# Side-chain changes in a nanobody directed at a VapC toxin

The target is a VapC family toxin from a Bacteroidota type II toxin-antitoxin system: MNGIDLQAFCDTNIAIYLLSGDEHLAELLQGMDTKLSFITELELLSKPNITPGETVKTKAFINQCTVVDISPAIKKKVIEIRLKMKIKLPDAIIAASAITLGLPIITADKQFEKIPGLSAIIVNR

The starting binder is a nanobody (VHH): EVQLVESGGGLVQTGDSLRLSCAASGSLSSLIAAAWFRQAPGKQRELVARVFSTGPRDYADFAKVRFTISRDTAKQTVYLQMSSLRPEDTAVYYCAVFDSKGGYWGQGTQVTVSS

Structure prediction before any mutation:
Amino acid sequence: MNGIDLQAFCDTNIAIYLLSGDEHLAELLQGMDTKLSFITELELLSKPNITPGETVKTKAFINQCTVVDISPAIKKKVIEIRLKMKIKLPDAIIAASAITLGLPIITADKQFEKIPGLSAIIVNR
Amino acid sequence: EVQLVESGGGLVQTGDSLRLSCAASGSLSSLIAAAWFRQAPGKQRELVARVFSTGPRDYADFAKVRFTISRDTAKQTVYLQMSSLRPEDTAVYYCAVFDSKGGYWGQGTQVTVSS
Repeated sequence: MNGIDLQAFCDTNIAIYLLSGDEHLAELLQGMDTKLSFITELELLSKPNITPGETVKTKAFINQCTVVDISPAIKKKVIEIRLKMKIKLPDAIIAASAITLGLPIITADKQFEKIPGLSAIIVNR
Repeated sequence: EVQLVESGGGLVQTGDSLRLSCAASGSLSSLIAAAWFRQAPGKQRELVARVFSTGPRDYADFAKVRFTISRDTAKQTVYLQMSSLRPEDTAVYYCAVFDSKGGYWGQGTQVTVSS
């Protein structure tokens, strides 16, 4: 255990910014136990025209995080969210994962503030 | 254009308490988080405590029981209350503030805990 209490999900864009070397974001999130949805893992590794070097770097980043897989509870929450609001499926999966585990999400997208039951930490990129 | 000034450091004995203060001046956009870090000689800077503007707080393991971070929003000031200080807490303590434009750091305040 690294001694930090707060765990949080990062959405796919935040993960991309961290992979790209965003120093301000890295300083803000230093020491945090970062969770990624499996959908974020897929989006990062299936990026169009990804090179072998990028794949290695991306896998190394993902290995420093905890990847959360789909579950029946998460599926149920995804359905509930999407019945109530217009949100893309990948974003709903990330939100549902965070709600189901009782964790906040770190994102630049203000739509997450509108999702009931989700604690969102909005960063401005 | 945001400037941070730490105060409250000093030389203390094992078991003592100290309260560190960090006053921000200048224009903050939307505050995201405030934090205290520390750096002992020959070691890497490490997080001590952090508070997000949305409410969540987190602490390093060594700080969980003994230290408390708090904010006075009206004064734009963040505090670190340290109790039961130990010689291994000896370090320069840095305040950091993160807003919508970036991260800002103070120059640090020395805390020295003698046996």

The site spans the toxin's N-terminal stretch from Gly3 to Leu6, a helix bearing His24, Glu27, Leu28 and Leu29, the following loop from Gln30 to Met32, the loop residue Pro104, and a strand from Ser119 to Val123 that leads to Asn124. Numbering is sequential along each chain and follows no antibody scheme. All structures and binding effects described here are computed rather than measured. Each design is made from, and compared with, the best so far, called the incumbent.

## 1. I32N/T54Y/S100L

I32N/T54Y/S100L is predicted to be deleterious. It makes a CDR1 position polar, adds an aromatic ring to CDR2 and places a hydrophobic side chain in CDR3. Neither this design nor the starting nanobody can be placed reliably on the toxin, so contacts cannot explain the loss.

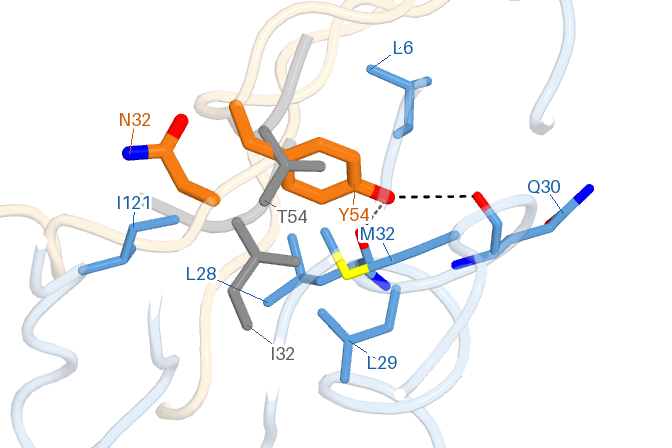
T54Y and I32N near target Leu6, Leu28 and Ile121, with the old binder laid onto the new pose; old side chains are gray, new ones orange and target residues blue. In every panel, a dashed line is a polar contact in that particular model; the description keeps to bonds found in a majority of the models.

## 2. F52M/S100R

F52M/S100R gives a predicted loss. A flexible methionine replaces a CDR2 ring, and CDR3 acquires a positive charge. The binding mode remains uncertain, leaving no structural explanation, and the starting sequence is kept.

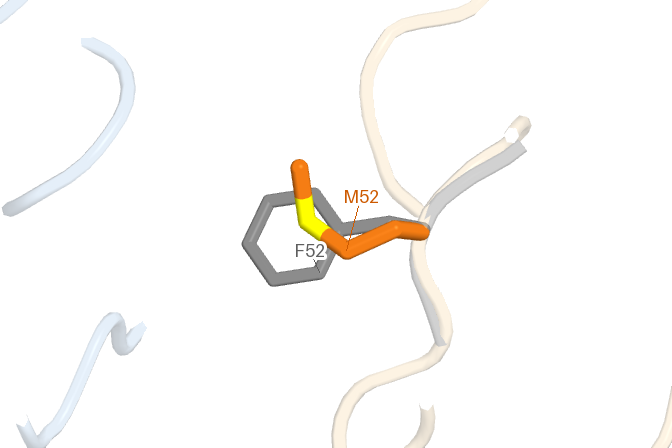
F52M, with the old binder laid onto the new pose and no target residue near enough to draw.

## 3. T54I/G103T

T54I/G103T is predicted to be beneficial and becomes the incumbent. The nanobody now has a defined position: its Ile54 in CDR2 rests against target Ile121, and its Thr103 in CDR3 hydrogen-bonds to target His24. Isoleucine plausibly suits the nonpolar strand residue, while threonine offers a hydroxyl that glycine lacks. Either change could account for the gain.

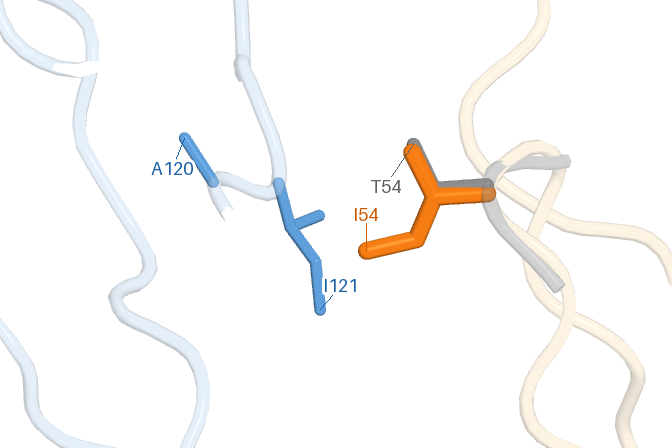
T54I beside target Ala120 and Ile121.

## 4. D58S/K101E/G102R

With D58S/K101E/G102R, the nanobody is predicted to bind more tightly, and all three changes are kept. Binder Asp58 lies against target Leu6, whereas Ser58 only grazes it. Binder Lys101 has no steady partner, but Glu101 meets target Asn124 and makes a backbone hydrogen bond to target Arg125. Position 102 stays marginal to target His24.

Elsewhere, binder Ile32 and Leu47 gain contact with target Ile121 and Gln30, respectively, and binder Arg45 forms a salt bridge with target Glu27. Removing a charge beside a leucine may help, although its share is unknown.

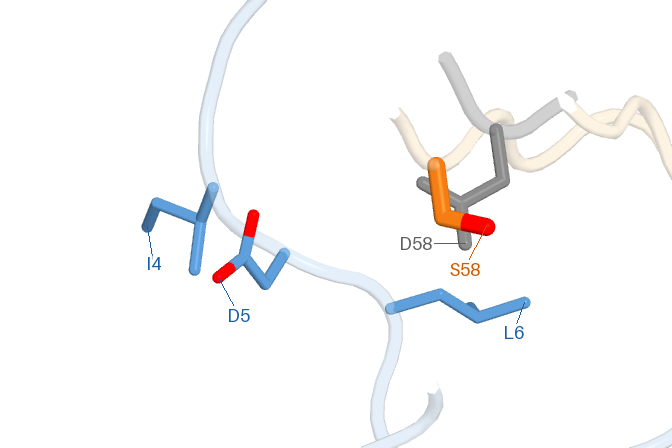
D58S beside target Ile4, Asp5 and Leu6.

## 5. I32S/A33E/Y59F

I32S/A33E/Y59F brings a large predicted loss. In the incumbent, binder Ile32 contacts target Leu28 and Ile121, binder Ala33 brushes the same leucine, and binder Tyr59 lies against target Asn2. The new design has no dependable placement. A serine and a carboxylate are probably poor partners for this hydrophobic patch, though the missing tyrosine hydroxyl may also matter.

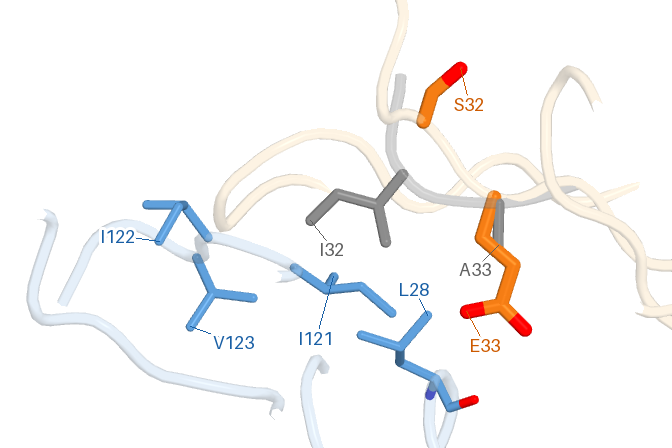
I32S and A33E near target Leu28, Ile121 and Val123, with the variant laid onto the earlier pose.

## 6. D99L/E101N

D99L/E101N is inferior by the score. Binder position 99 keeps its backbone hydrogen bond to target His24, but Asn101 only skims target His24 and Asn124, without the bond that Glu101 makes to target Arg125. Binder Thr103 also loses its backbone bond to target His24 and its hydrogen bond to target Glu27. A thinner polar network around CDR3 may explain the result.

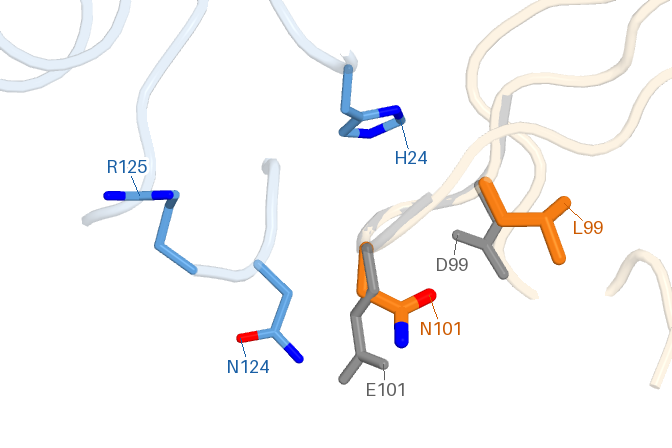
E101N and D99L with target His24, Asn124 and Arg125.

## 7. D99N/R102G/T103S

D99N/R102G/T103S is predicted to be strongly deleterious. All three binder positions adjoin target His24 in the incumbent: Asp99 bonds to it through the backbone, Arg102 touches it lightly, and Thr103 hydrogen-bonds to both it and target Glu27. No reliable complex remains. Glycine and serine may leave CDR3 too flexible, but no single change is isolated.

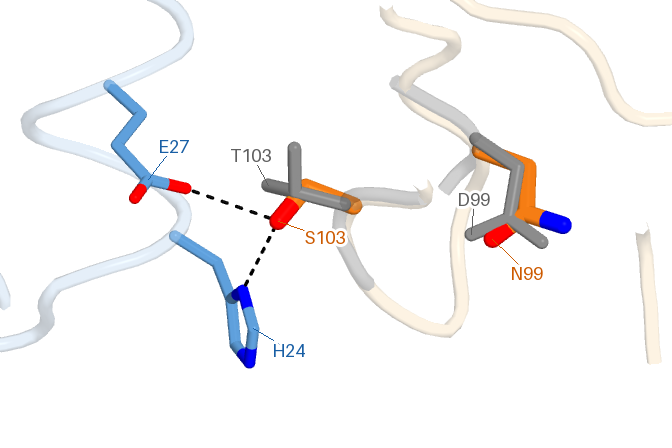
T103S and D99N with target His24 and Glu27.

## 8. A33L/A34M/P56I

A33L/A34M/P56I yields a predicted gain and is carried forward. Binder Leu33 packs against target Leu28, which alanine scarcely reaches, and Ile56 meets target Pro104, whereas Pro56 contacts target Leu6. Position 34 has no steady target contact before or after. Fuller hydrophobic coverage is a reasonable explanation.

The wider interface also shifts. Binder Ile54, Ser58 and Asp61 gain packing with target Ser119, Leu6 and Gly3, respectively, while binder Ile32, Phe52 and Phe98 lose it with target Ile121, Met32 and His24.

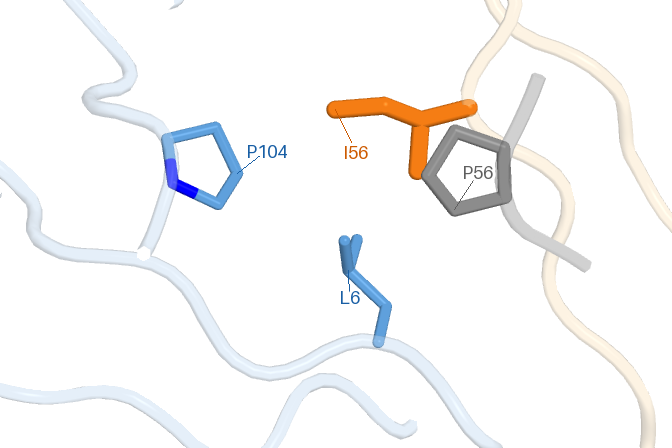
P56I with target Leu6 and Pro104.

## 9. L33I/R50K/E101D

With L33I/R50K/E101D, the design is predicted to bind far more weakly. In the incumbent, Leu33 covers target Leu28, Arg50 hydrogen-bonds to the target backbone at Leu28 and Gln30, and Glu101 by now only grazes target His24. Although each change is conservative, the binding mode becomes uncertain. Lysine may be unable to reproduce the reach and multiple hydrogen-bond donors of arginine, and β-branched isoleucine may fit less well than leucine.

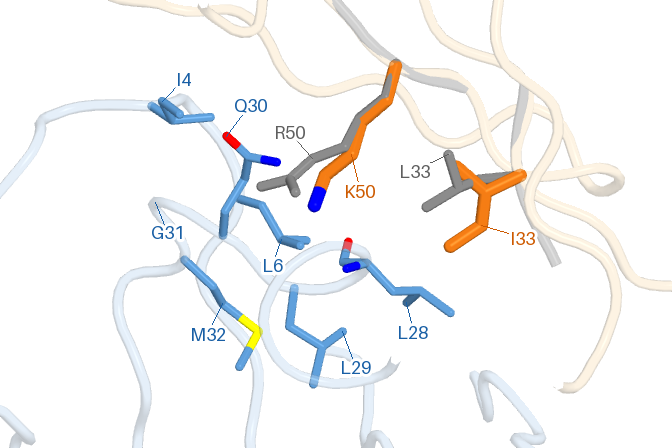
R50K and L33I near target Leu28 and Gln30, with the variant laid onto the earlier pose.

## 10. F52V/S58A/D99F

F52V/S58A/D99F is far inferior by the score. The incumbent's Phe52 spans target Leu6 and Ile121, its Ser58 also meets Leu6, and its Asp99 makes a backbone bond to target His24. The variant cannot be positioned with confidence. Valine is plausibly too short to bridge the two hydrophobic residues, though the other changes may contribute.

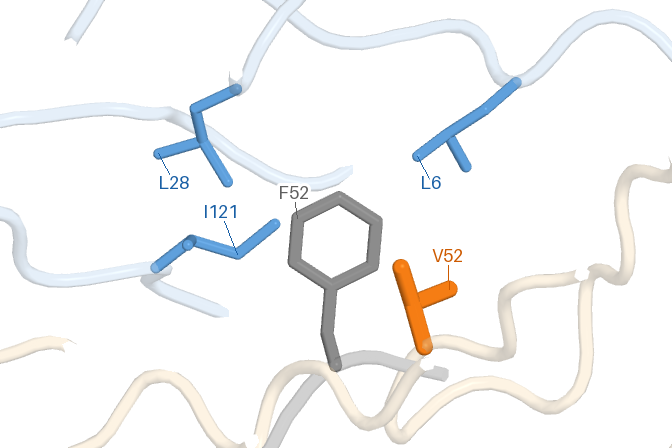
F52V with target Leu6, Leu28 and Ile121.

## 11. I56L/D99L/R102G

A large predicted loss follows I56L/D99L/R102G. Binder residue 56 moves from target Pro104 to Leu6, binder Leu47 loses target Gln30, and binder Phe52 gains target Met32. Positions 99 and 102 keep their contacts with target His24. Isoleucine may fit Pro104 better, or glycine may loosen CDR3, but the contacts only partly explain so large a loss.

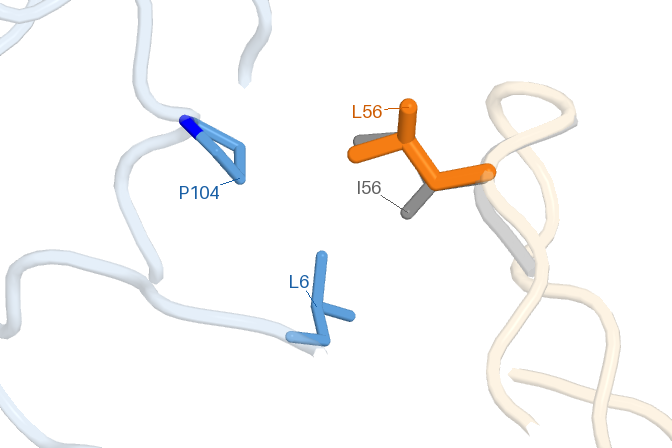
I56L with target Leu6 and Pro104.

## 12. L33F/R50S/Y59L

L33F/R50S/Y59L is predicted to be highly deleterious, and no defined complex results. Serine is probably too short to replace binder Arg50 at the backbone of target Leu28 and Gln30, while phenylalanine may crowd the space where binder Leu33 meets Leu28. Binder Tyr59 bonds to target Asp5 backbone to backbone, so the cost of replacing its ring is less clear.

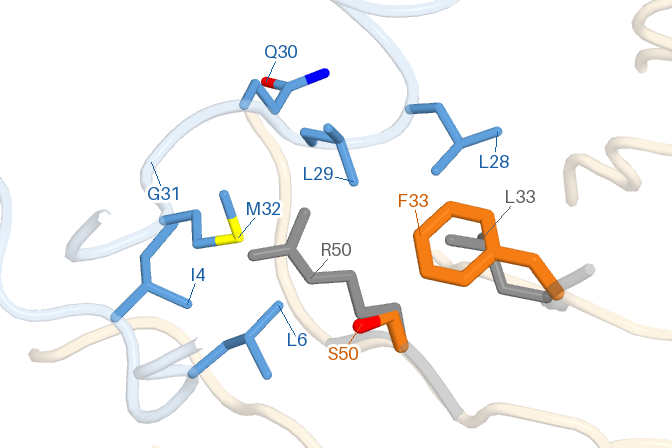
R50S and L33F near target Leu28 and Gln30, with the variant laid onto the earlier pose.

## 13. L33A/S58N/R102K

The L33A/S58N/R102K design is predicted to bind much more weakly. Binder Ala33 hardly reaches target Leu28, whereas Asn58 still meets target Leu6 and Lys102 still brushes target His24. Binder Phe52 gains target Met32, but Ile54 loses target Ser119, and Ser100 loses its hydrogen bond to the backbone of target Asn124. Reduced packing at position 33 is a likely contributor, consistent with design 8.

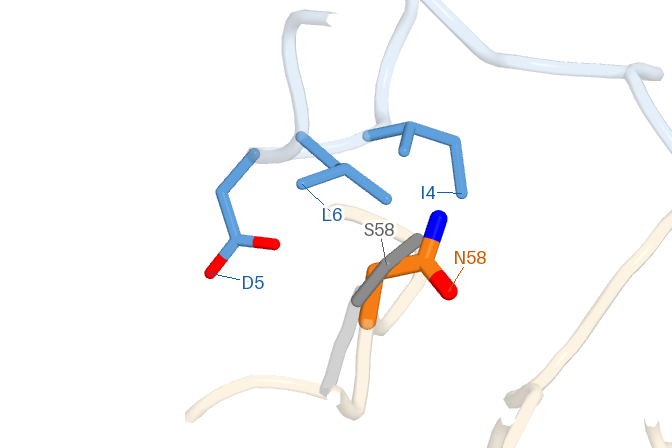
S58N beside target Ile4, Asp5 and Leu6.

## 14. R50Y/F98I

R50Y/F98I produces a large predicted loss and leaves the nanobody without a reliable placement. It removes both the arginine that bonds to the target backbone at Leu28 and Gln30 and the ring that lies across target Glu27 and Leu28. Tyrosine has only one side-chain donor and isoleucine lacks a broad, flat face, so either change could weaken the hold on the helix.

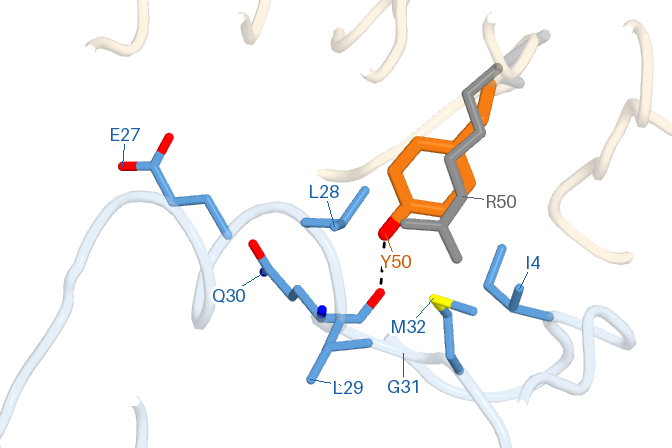
R50Y with target Ile4 and the stretch from Glu27 to Met32.

## 15. S29R/I32V

S29R/I32V is superior by the score and becomes the incumbent. Binder Val32 retains the contacts of isoleucine with target Leu28 and Val123, and neither residue at binder position 29 steadily touches the toxin. Binder Ser30 gains a hydrogen bond to target Asn124, and Ser100 gains packing against target Val123. The smaller valine may let the loops settle nearer the end of the strand, although an indirect effect of the arginine is also possible.

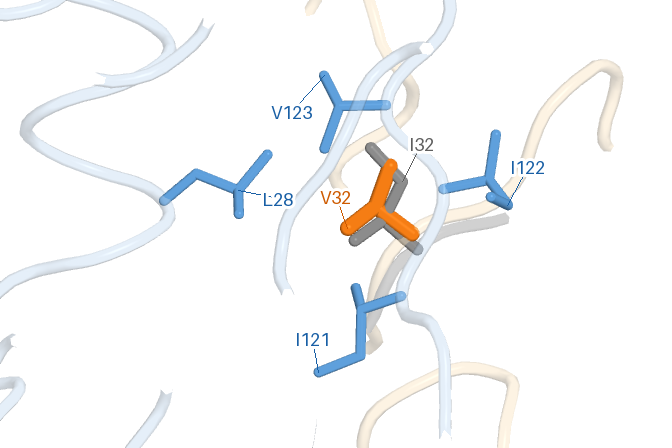
I32V with target Leu28, Ile121 and Val123.

## 16. R50K/I54G/F98Y

R50K/I54G/F98Y is predicted to be strongly deleterious, and its binding mode is unresolved. Glycine removes the binder side chain that covers target Ser119 and Ile121, tyrosine adds a hydroxyl to the ring facing target Glu27 and Leu28, and lysine again replaces the backbone-binding Arg50. Every design lacking that arginine loses its placement, which suggests an anchoring role, though other changes always accompany its removal.

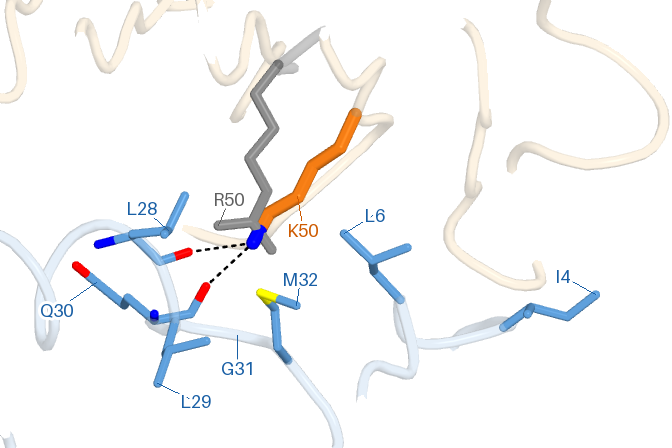
R50K near target Leu28, Leu29 and Gln30.

## 17. S30G/S53N/D99L

S30G/S53N/D99L gives a predicted gain and is retained. Binder Gly30 gives up the serine's hydrogen bond to target Asn124 and only grazes it, position 53 still lacks a steady partner, and Leu99 preserves the backbone bond to target His24. These contacts do not explain the gain. D99L also occurs in designs 6 and 11, so those losses probably reflect the accompanying changes or the sequence context.

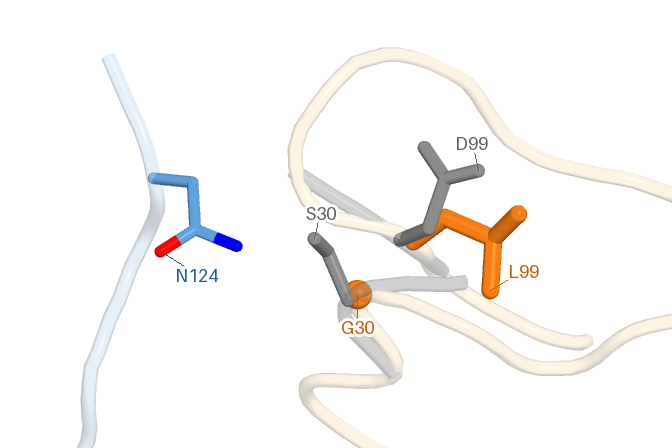
D99L and S30G with target Asn124.

## 18. G30P/F52W/I54F

G30P/F52W/I54F is far inferior by the score. In the incumbent, Phe52 fits against target Leu6 and Ile121, Ile54 against target Ser119 and Ile121, and Gly30 skims target Asn124. The variant has no trustworthy placement. Two larger aromatic side chains may overfill the space around Ile121, and proline may distort CDR1.

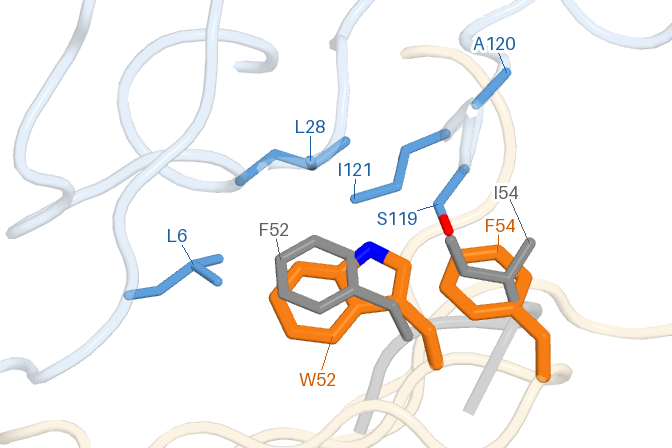
F52W and I54F near target Leu6, Ser119 and Ile121, with the variant laid onto the earlier pose.

## The final design and the target's preferences

Design 17 is the best overall. It accumulates the changes of designs 3, 4, 8, 15 and 17, has a confidently modelled interface, and is predicted to bind far more tightly than the starting nanobody.

Its sequence is: EVQLVESGGGLVQTGDSLRLSCAASGSLRGLVLMAWFRQAPGKQRELVARVFNIGIRSYADFAKVRFTISRDTAKQTVYLQMSSLRPEDTAVYYCAVFLSERTYWGQGTQVTVSS

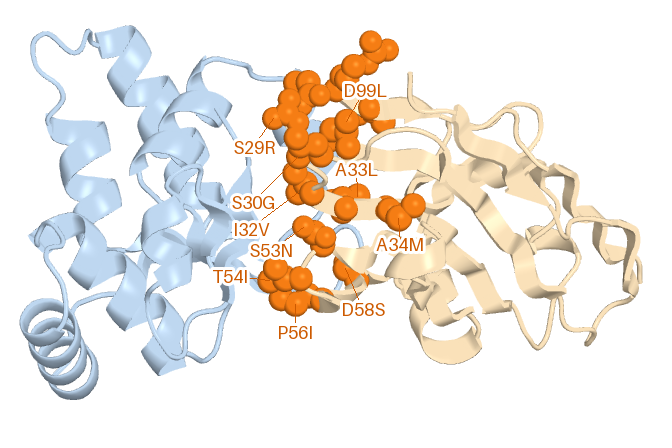
The final complex, with the target pale blue, the binder pale orange and side chains that differ from the start as orange spheres.

The predictions favor a closely fitted hydrophobic surface. Binder Val32, Leu33 and Phe98 surround target Leu28, binder Phe52 bridges target Leu6 and Ile121, and isoleucines at 54 and 56 cover the target strand and Pro104.

Around this core, they favor arginine at binder position 50, bonded to the target backbone at Leu28 and Gln30, and small hydroxyl side chains: Ser58, Ser100 and Thr103 hydrogen-bond to target Asp5, Asn124 and His24, respectively. Binder Tyr59 and Asp61 pair with the target's N-terminal backbone, with framework Leu47 and Lys64 packing nearby. Binder positions 99 and 102 reach target His24 through their backbones, and position 99 accommodates either aspartate or leucine.

Because every design combines changes, individual preferences remain inferences. With that caution, the predictions disfavor replacing binder Arg50, putting polar or charged groups at 32 and 33, and markedly shrinking or enlarging the side chains at 33, 52 and 54.